Biochemist: The site on RatA, the ribosome-associated toxin of the gammaproteobacterial RatAB module, mixes greasy side chains with positive charges and exposed backbone. How does a minibinder cover the first while satisfying the rest?

The target sequence is: MTHRVERSALVNYSPAQMFELVNDIEAYPEYMSDCVGAEVLRRGDDWLEARLELQKAGISQSFVTHNVLKTPESMTMSLVDGPFSRLEGKWTFEPVGEGCRVRLELEFDMQNRLLSLAVGKFFESAASQQVDALCSRARQIYGV

The starting binder, of 93 residues, is: SPPLKFYDPDSPIDRELLRKAREAAARALELARADDPAQDDEVIDVMALIFFAVLGLFARHGGVGDDQDVMDILGVTEEEYDLMVERMRKVLQ

This is the structural model for those sequences.
């Protein structure tokens, strides 16, 4: 069964400004509390691959994502290797006046019952925290 | 019992993940048997430990685990696994 979580916020910064923050992956450890490492491994014109190191509950895990960029409208992220049949994320930056609506969507498939219950709870919290952290970072970097 | 599919016994990292997973599973079973709503926050805490430790073993070995793989990692019977799942389902409702 496919699980889906979503969070959004309205911000007073342009889609391009918000896309630039999300695409600055190596800065994530500076403001995303569960991220302790981030490295861009390769990049092309409209894609990149990055390693992220997350730490939660005293346990560190490293993941590699393949990101597809549609600048400045969206970024789609897929796990290259991982413990899911499928785990995908999508940031979108929809213009609203001179600002934008920032949205994070996560979709995943899980084959086992215990982790399927846990993942929904933790991804919902994680999506909310990532959107909040991004908005706070935007205020820090762009001002006012 | 069969060898663990997502585990290298020569890896200190894998040994620590397995230890954490099994310690959390033992506590989760105690909580499930008690079935006390006053302990719901602790159920959530031990569920997080199980999730990250098991997910860590899957990620390190590039695989996708099913229910049997989780039971093998946690060292629990099917009856114990069902009890844990039901208790956690109650907390999340």
């Amino acid at each position: 069964m496919t699980h889906r979580v979503e969070r959004s916020a309205l911000v007073n910064y342009s889609p391009a400004q918000m896309f630039e923050l999300v695409n600055d992956i190596e800065a994530y450890p500076e403001y995303m509390s569960d991220c302790v490492g981030a490295e861009v491994l390769r990049r092309g014109d409209d894609w990149l691959e990055a390693r992220l190191e997350l730490q939660k509950a005293g346990i560190s895990q490293s993941f590699v994502t393949h990101n597809v960029l549609k600048t400045p409208e969206s970024m789609t992220m897929s796990l290259v290797d991982g413990p899911f049949s499928r785990l995908e994320g999508k940031w979108t930056f929809e213009p609203v006046g001179e600002g934008c609506r920032v949205r994070l969507e996560l979709e995943f498939d899980m084959q086992n019952r215990l982790l399927s219950l846990a993942v929904g709870k933790f991804f919902e919290s994680a999506a909310s925290q990532q959107v909040d952290a991004l908005c706070s970072r935007a205020r820090q970097i762009y001002g006012v | 019992s069969p060898p663990l599919k997502f585990y290298d016994p020569d890896s200190p990292i894998d040994r620590e993940l397995l230890r954490k997973a099994r310690e959390a599973a033992a506590r989760a079973l105690e909580l499930a048997r008690a079935d006390d709503p006053a302990q719901d926050d602790e159920v959530i805490d031990v569920m997080a430990l199980i999730f990250f430790a098991v997910l860590g073993l899957f990620a390190r070995h590039g695989g996708v685990g099913d229910d049997q793989d989780v039971m093998d990692i946690l060292g629990v019977t099917e009856e114990e696994y069902d009890l844990m799942v039901e208790r956690m389902r109650k907390v999340l409702q």

Structural biologist: We can compare variants, each against the best design so far, which I call the parent. The structures and binding effects are all computed, so treat them as plausible estimates rather than measurements.

Biochemist: The first step is A48Y/F52Y/R89W. What do those residues touch?

Structural biologist: In binder helix 2, A48 meets target F122, and F52 meets target K56 and I59. R89 in helix 4 grazes target L117. The variant ranks about the same, so the parent stays. Y48 hydrogen-bonds to the target's K121 backbone, Y52 reaches its Q61 and W89 rests on its L117, all without a net gain.

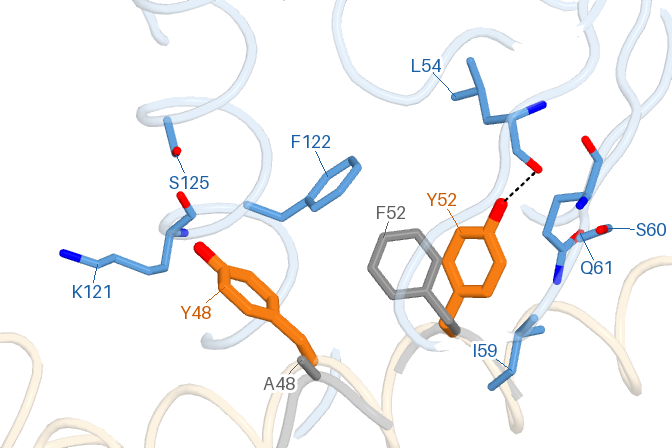
F52Y and A48Y near target I59, Q61, K121 and F122, with old side chains gray, new ones orange and target residues blue. Dashes in these pictures mark polar contacts in a single prediction; some don't hold up in repeat predictions, and the text doesn't count them.

Biochemist: What about L92W alone?

Structural biologist: L92, in helix 4, lies against target L117 and K121. This edit ranks better and is carried forward. Tryptophan keeps both neighbors, adds target G120 and hydrogen-bonds to the L117 backbone. A broad ring with a donor NH probably suits this partly polar patch.

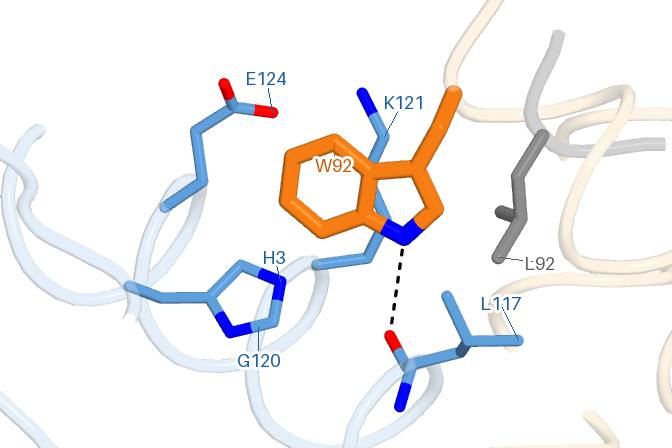
L92W beside target L117, G120 and K121.

Biochemist: And L55G?

Structural biologist: L55 in helix 2 covers P83 and F84 in a target loop. Removing its side chain is predicted to be harmless, though the edit isn't kept. Glycine hardly reaches the target, but binder F51 picks up target Q61 and P83, which may compensate.

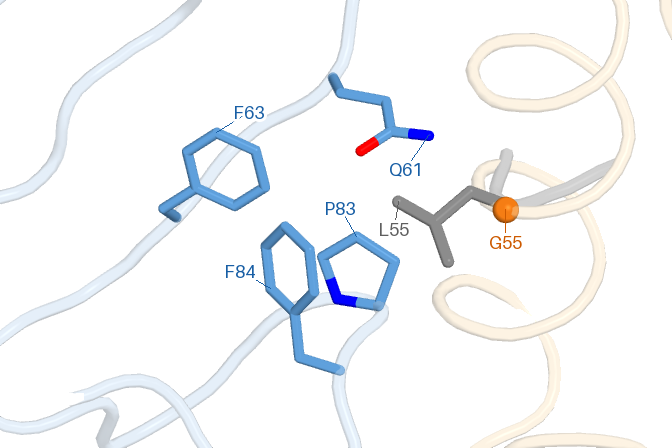
L55G near target Q61, P83 and F84.

Biochemist: How does I44K/A53S/L55Y fare?

Structural biologist: All sit in helix 2, where I44 touches target K121, A53 skims target I59, and L55 covers that same loop. The result is a poorer predicted binder. Y55 gains a hydrogen bond to the target's S62 backbone and S53 changes little, but K44 puts a positive charge beside target K121. Repulsion is a plausible cause, although this step doesn't isolate it.

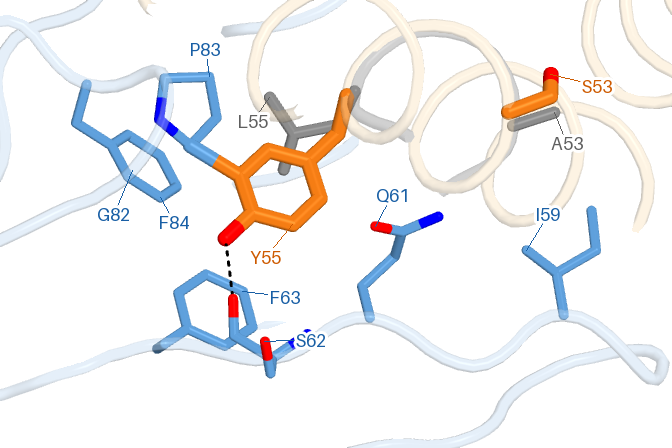
L55Y and A53S with target I59, Q61, S62, F63 and P83.

Biochemist: What happens with A53H/V85Q/M88I?

Structural biologist: A53 is at the fringe of target I59. In helix 4, V85 contacts target R113 and L114, and M88 contacts target L117 and K121. This ranks far worse. H53 now presses on I59, Q85 adds L117, and I88 loses K121. Binder K20 also leaves I59, so crowding there could contribute, as could a polar glutamine among leucines.

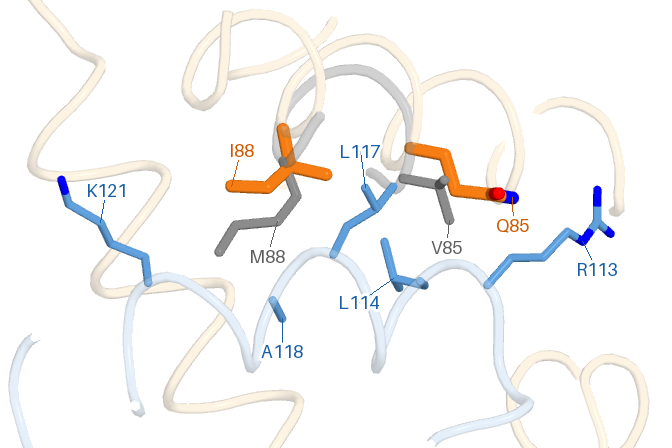
V85Q and M88I facing target R113, L114, L117 and K121.

Biochemist: And G63A/D82T/M84K?

Structural biologist: G63, in a binder loop, brushes target P83. In helix 4, D82 forms a salt bridge with target R113, and M84 leans on target L114. The ranking hardly moves, and the parent stands. A63 has no stable contact, K84 still meets L114, and T82 gives up the salt bridge, which suggests that this charge pair is dispensable.

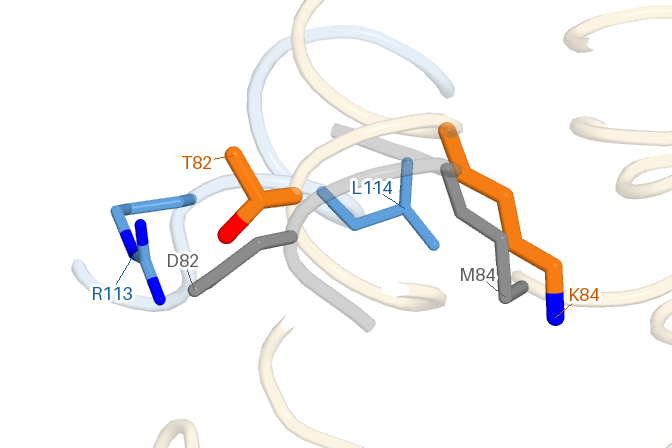
M84K and D82T beside target R113 and L114.

Biochemist: What does I44W/A59V/D67S do?

Structural biologist: I44 touches target K121, and A59 in helix 2 touches target P83. D67 in helix 3 holds target R113 by both a salt bridge and a hydrogen bond to its backbone. The combination is predicted to be harmful. W44 adds target F122 and V59 stays on P83, while S67 trades the R113 interactions for a hydrogen bond to target N112. That trade may be the cost, but the bulkier residues could share the blame.

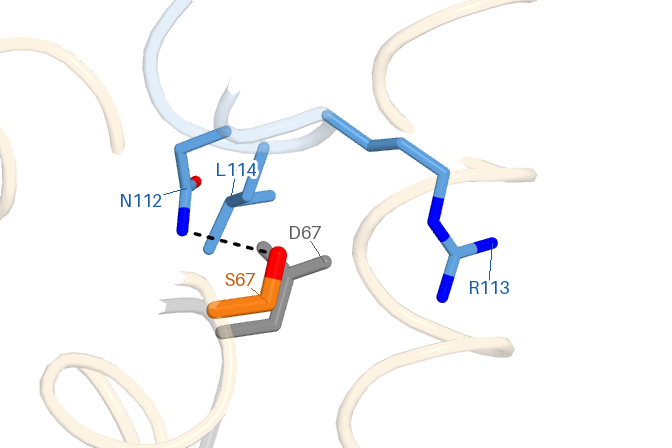
D67S near target N112, R113 and L114.

Biochemist: How about F51L?

Structural biologist: F51 points from helix 2 toward target F84, V119 and F122. Leucine gives a better predicted binder, which becomes the parent. It nestles against L115, A118, V119 and F122 along a target helix. A smaller, flexible hydrophobic side chain probably fits that surface more comfortably than a rigid ring.

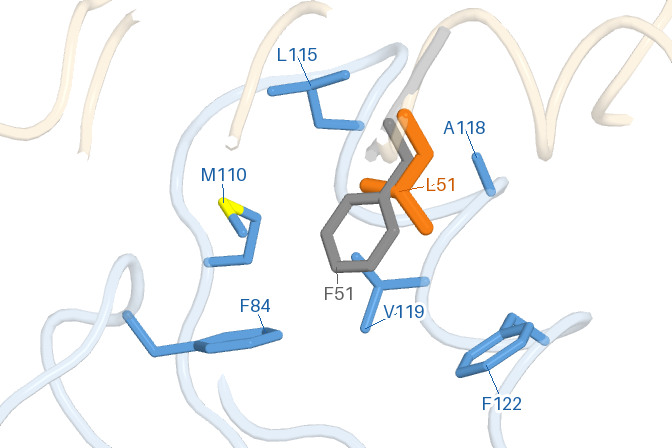
F51L among target F84, L115, A118, V119 and F122.

Biochemist: Then L17I/L51I/V91A?

Structural biologist: L17 in helix 1 touches target I59, L51 occupies the surface just described, and V91 in helix 4 meets target K121. This is a far poorer predicted binder. I17 keeps its contact and A91 loses its own. I51 leaves target L115 and V119 for L114, and binder F52 loses its backbone hydrogen bond to target Q61. Helix 2 seems to sit differently, though no single edit can be held responsible.

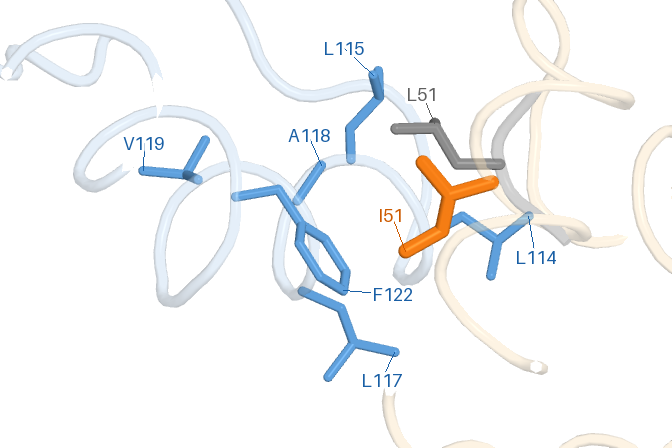
L51I with target L114, L115, A118, V119 and F122.

Biochemist: What of K20R/A48F/W92A?

Structural biologist: K20 in helix 1 rests on target I59, A48 has no lasting contact in this parent, and W92 spans target L117, G120 and K121. The set ranks better, and all three edits enter the parent. R20 keeps I59 and hydrogen-bonds to the target's A57 backbone, while F48 reaches target K56, K121 and F122. A92 only skims L117, so the gains at 20 and 48 presumably outweigh losing the tryptophan.

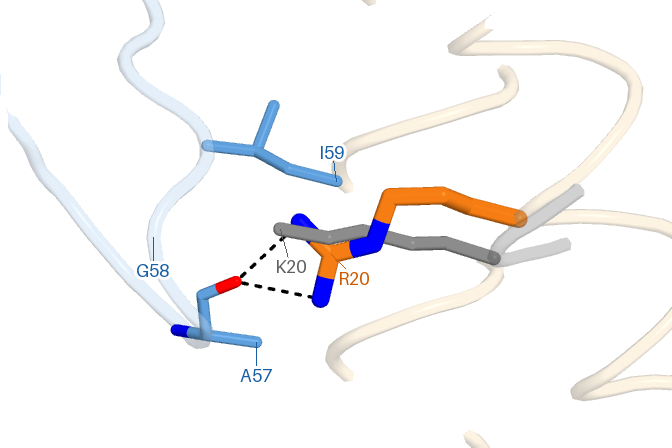
K20R beside target A57, G58 and I59.

Biochemist: Suppose the edit is F48N.

Structural biologist: That replaces the ring lying across target K56, K121 and F122. It is predicted to be harmless, and the parent keeps F48. Asparagine retains only K56, so the ring's wider coverage appears unnecessary.

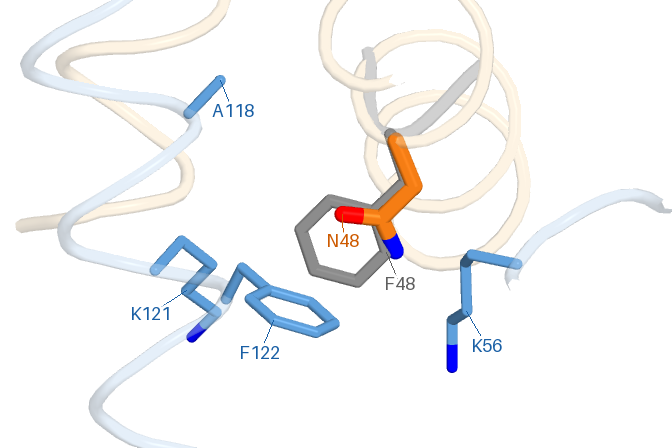
F48N near target K56, K121 and F122.

Biochemist: And D67E?

Structural biologist: D67 lies against target N112 and R113, engaging the arginine's charge and backbone. The variant ranks level with the parent and is set aside. Glutamate preserves those interactions, so there seems to be room for its extra methylene.

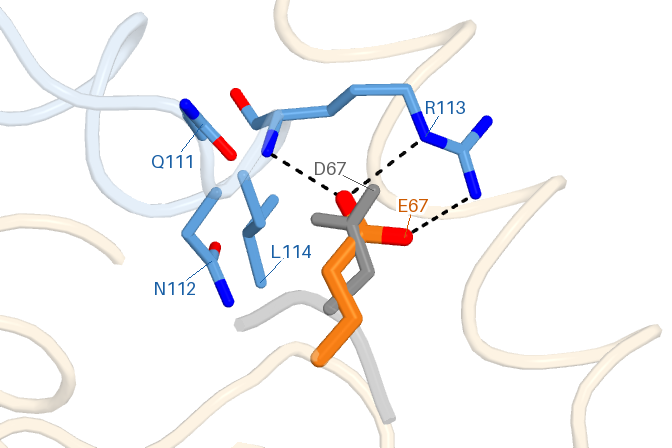
D67E beside target N112 and R113.

Biochemist: What does L51V give?

Structural biologist: In this parent, L51 contacts target L115, A118 and V119. Valine makes a comparable predicted binder, so leucine stays. V51 keeps A118 and V119, which is apparently enough. Since valine is beta-branched like isoleucine, branching alone is unlikely to explain the step containing L51I.

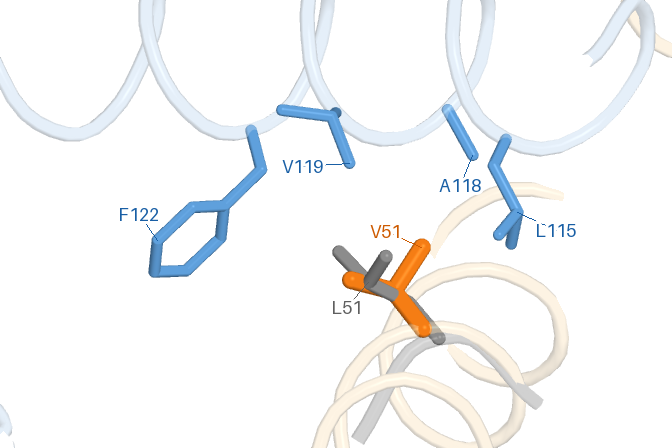
L51V facing target L115, A118 and V119.

Biochemist: How does R20D/F48W/L51G compare?

Structural biologist: R20 holds target A57 and I59, F48 covers target K56, K121 and F122, and L51 sits on the target helix. The variant ranks far worse, and the binder shifts position. D20 has no steady partner, while W48 and G51 merely graze target I59 and L114, respectively. Disturbing several supports together probably leaves too little to hold the original arrangement.

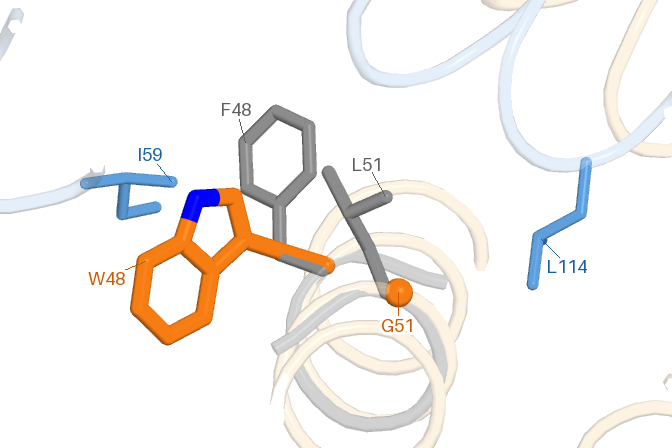
F48W and L51G near target I59 and L114, with the old binder superimposed on the new pose.

Biochemist: And F48E/L55F/A59G?

Structural biologist: F48 has those same neighbors, L55 covers target P83 and F84, and A59 lightly touches target Q61 and P83. Together the edits are predicted to be harmless, and none is adopted. E48 forms a salt bridge with target K56, F55 extends to target Q61, M110, L115 and V119, and G59 falls out of contact. The contacts don't explain why this brings no gain.

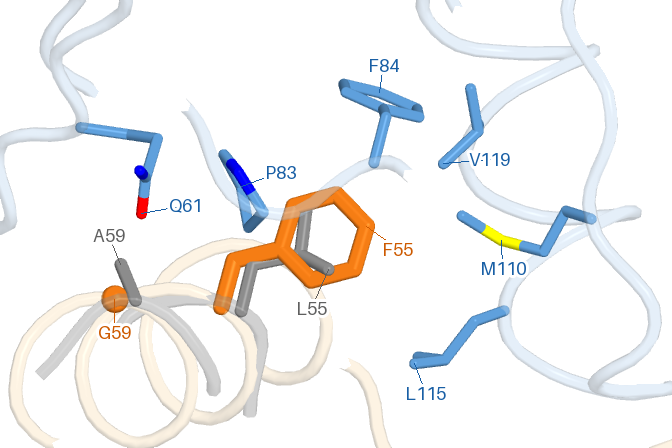
L55F and A59G with target Q61, P83, F84, M110, L115 and V119.

Biochemist: What about A59M by itself?

Structural biologist: A59 is only just within reach of target Q61 and P83. The ranking is essentially unchanged, as is the parent. Methionine lies along target D81, G82 and P83, a loop surface perhaps too exposed to reward more hydrophobic bulk.

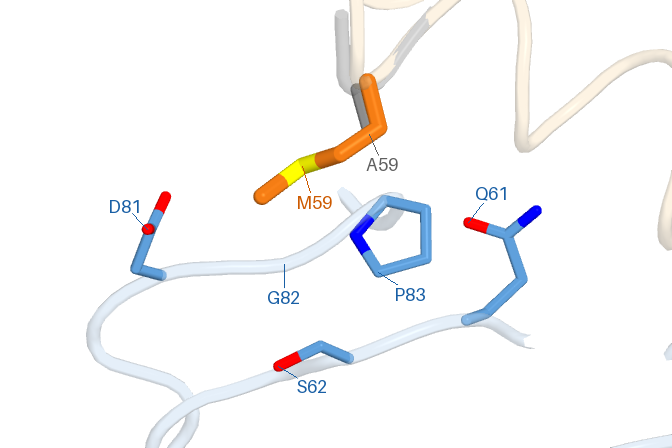
A59M beside target D81, G82 and P83.

Biochemist: How does D67N/D82Q/V85E turn out?

Structural biologist: D67 and D82 both pair with the charge of target R113, and V85 touches target R113 and L114. This ranks alongside the parent without replacing it. Both original salt bridges go, but E85 makes a new one to R113, and N67 keeps the bond to its backbone while adding one to target N112. The countercharge can apparently come from another position.

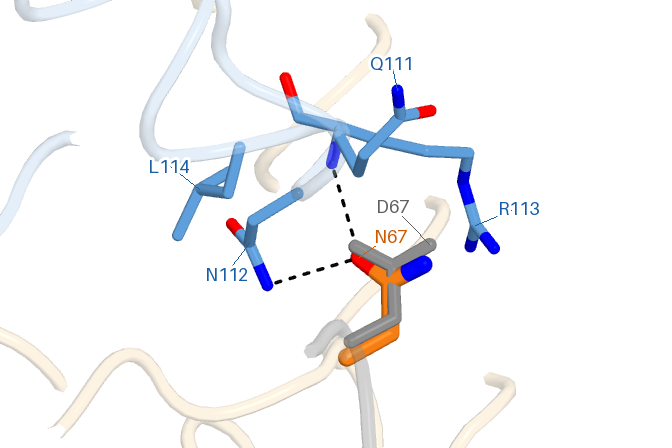
D67N near target N112 and R113.

Biochemist: And F48M/F52Y/D67Q?

Structural biologist: F48 meets target K56, K121 and F122. F52 sits among target L54, Q55, K56, I59, Q61 and F122, and D67 grips target R113. The result is a poorer predicted binder. M48 keeps K56 and F122, and Y52 keeps the old ring's contacts. Q67 still hydrogen-bonds to R113 but loses both the salt bridge and the bond to its backbone. That echoes the step containing D67S, though neither isolates position 67.

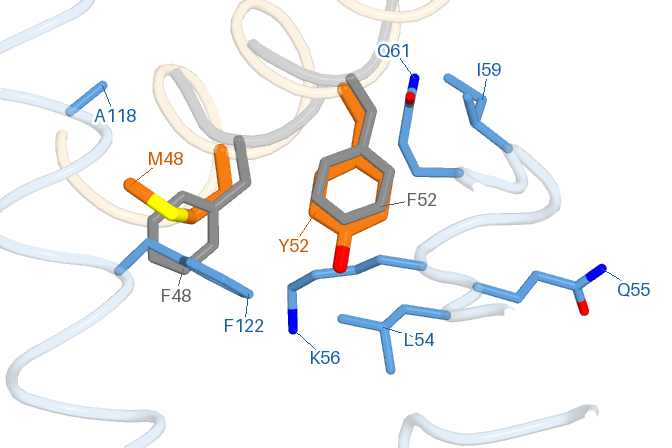
F52Y and F48M among target L54, K56, I59, Q61 and F122.

Biochemist: Which design comes out best overall?

Structural biologist: The one carrying K20R/A48F/F51L/L92A relative to the start. It ranks far better than the starting binder, and its interface is predicted with confidence.

Its sequence is: SPPLKFYDPDSPIDRELLRRAREAAARALELARADDPAQDDEVIDVMFLILFAVLGLFARHGGVGDDQDVMDILGVTEEEYDLMVERMRKVAQ

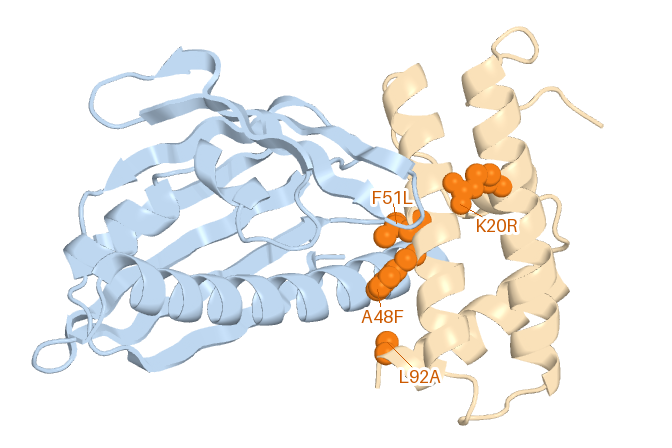
The whole final complex, with the target pale blue, the binder pale orange and side chains that differ from the start as orange spheres.

Biochemist: So what does this target want from a binder?

Structural biologist: The predictions favor a hydrophobic face on helix 2. That means leucine or valine at 51 against target A118 and V119, with F52 against the target strands around I59 and Q61. Helix 4 adds cover for target L114 and L117 through Y81, M84, V85 and M88. Tryptophan at 92 helps by itself, although the best design does without it.

Around that core, they favor side chains that hydrogen-bond to the target backbone: arginine at 20 for target A57, though its benefit appears only with other edits, and aspartate, glutamate or asparagine at 67 for target R113, with an acidic group somewhere near that arginine. Binder positions 48, 55 and 59 accept varied side chains, and extra contact there needn't improve the ranking.

The warnings come from combined edits and so are less certain. The predictions disfavor a positive charge at 44 beside target K121, losing the bond from 67 to the target backbone, changing 53, 85 and 88 together, and stripping or displacing the packing at 51 while other supports are weakened.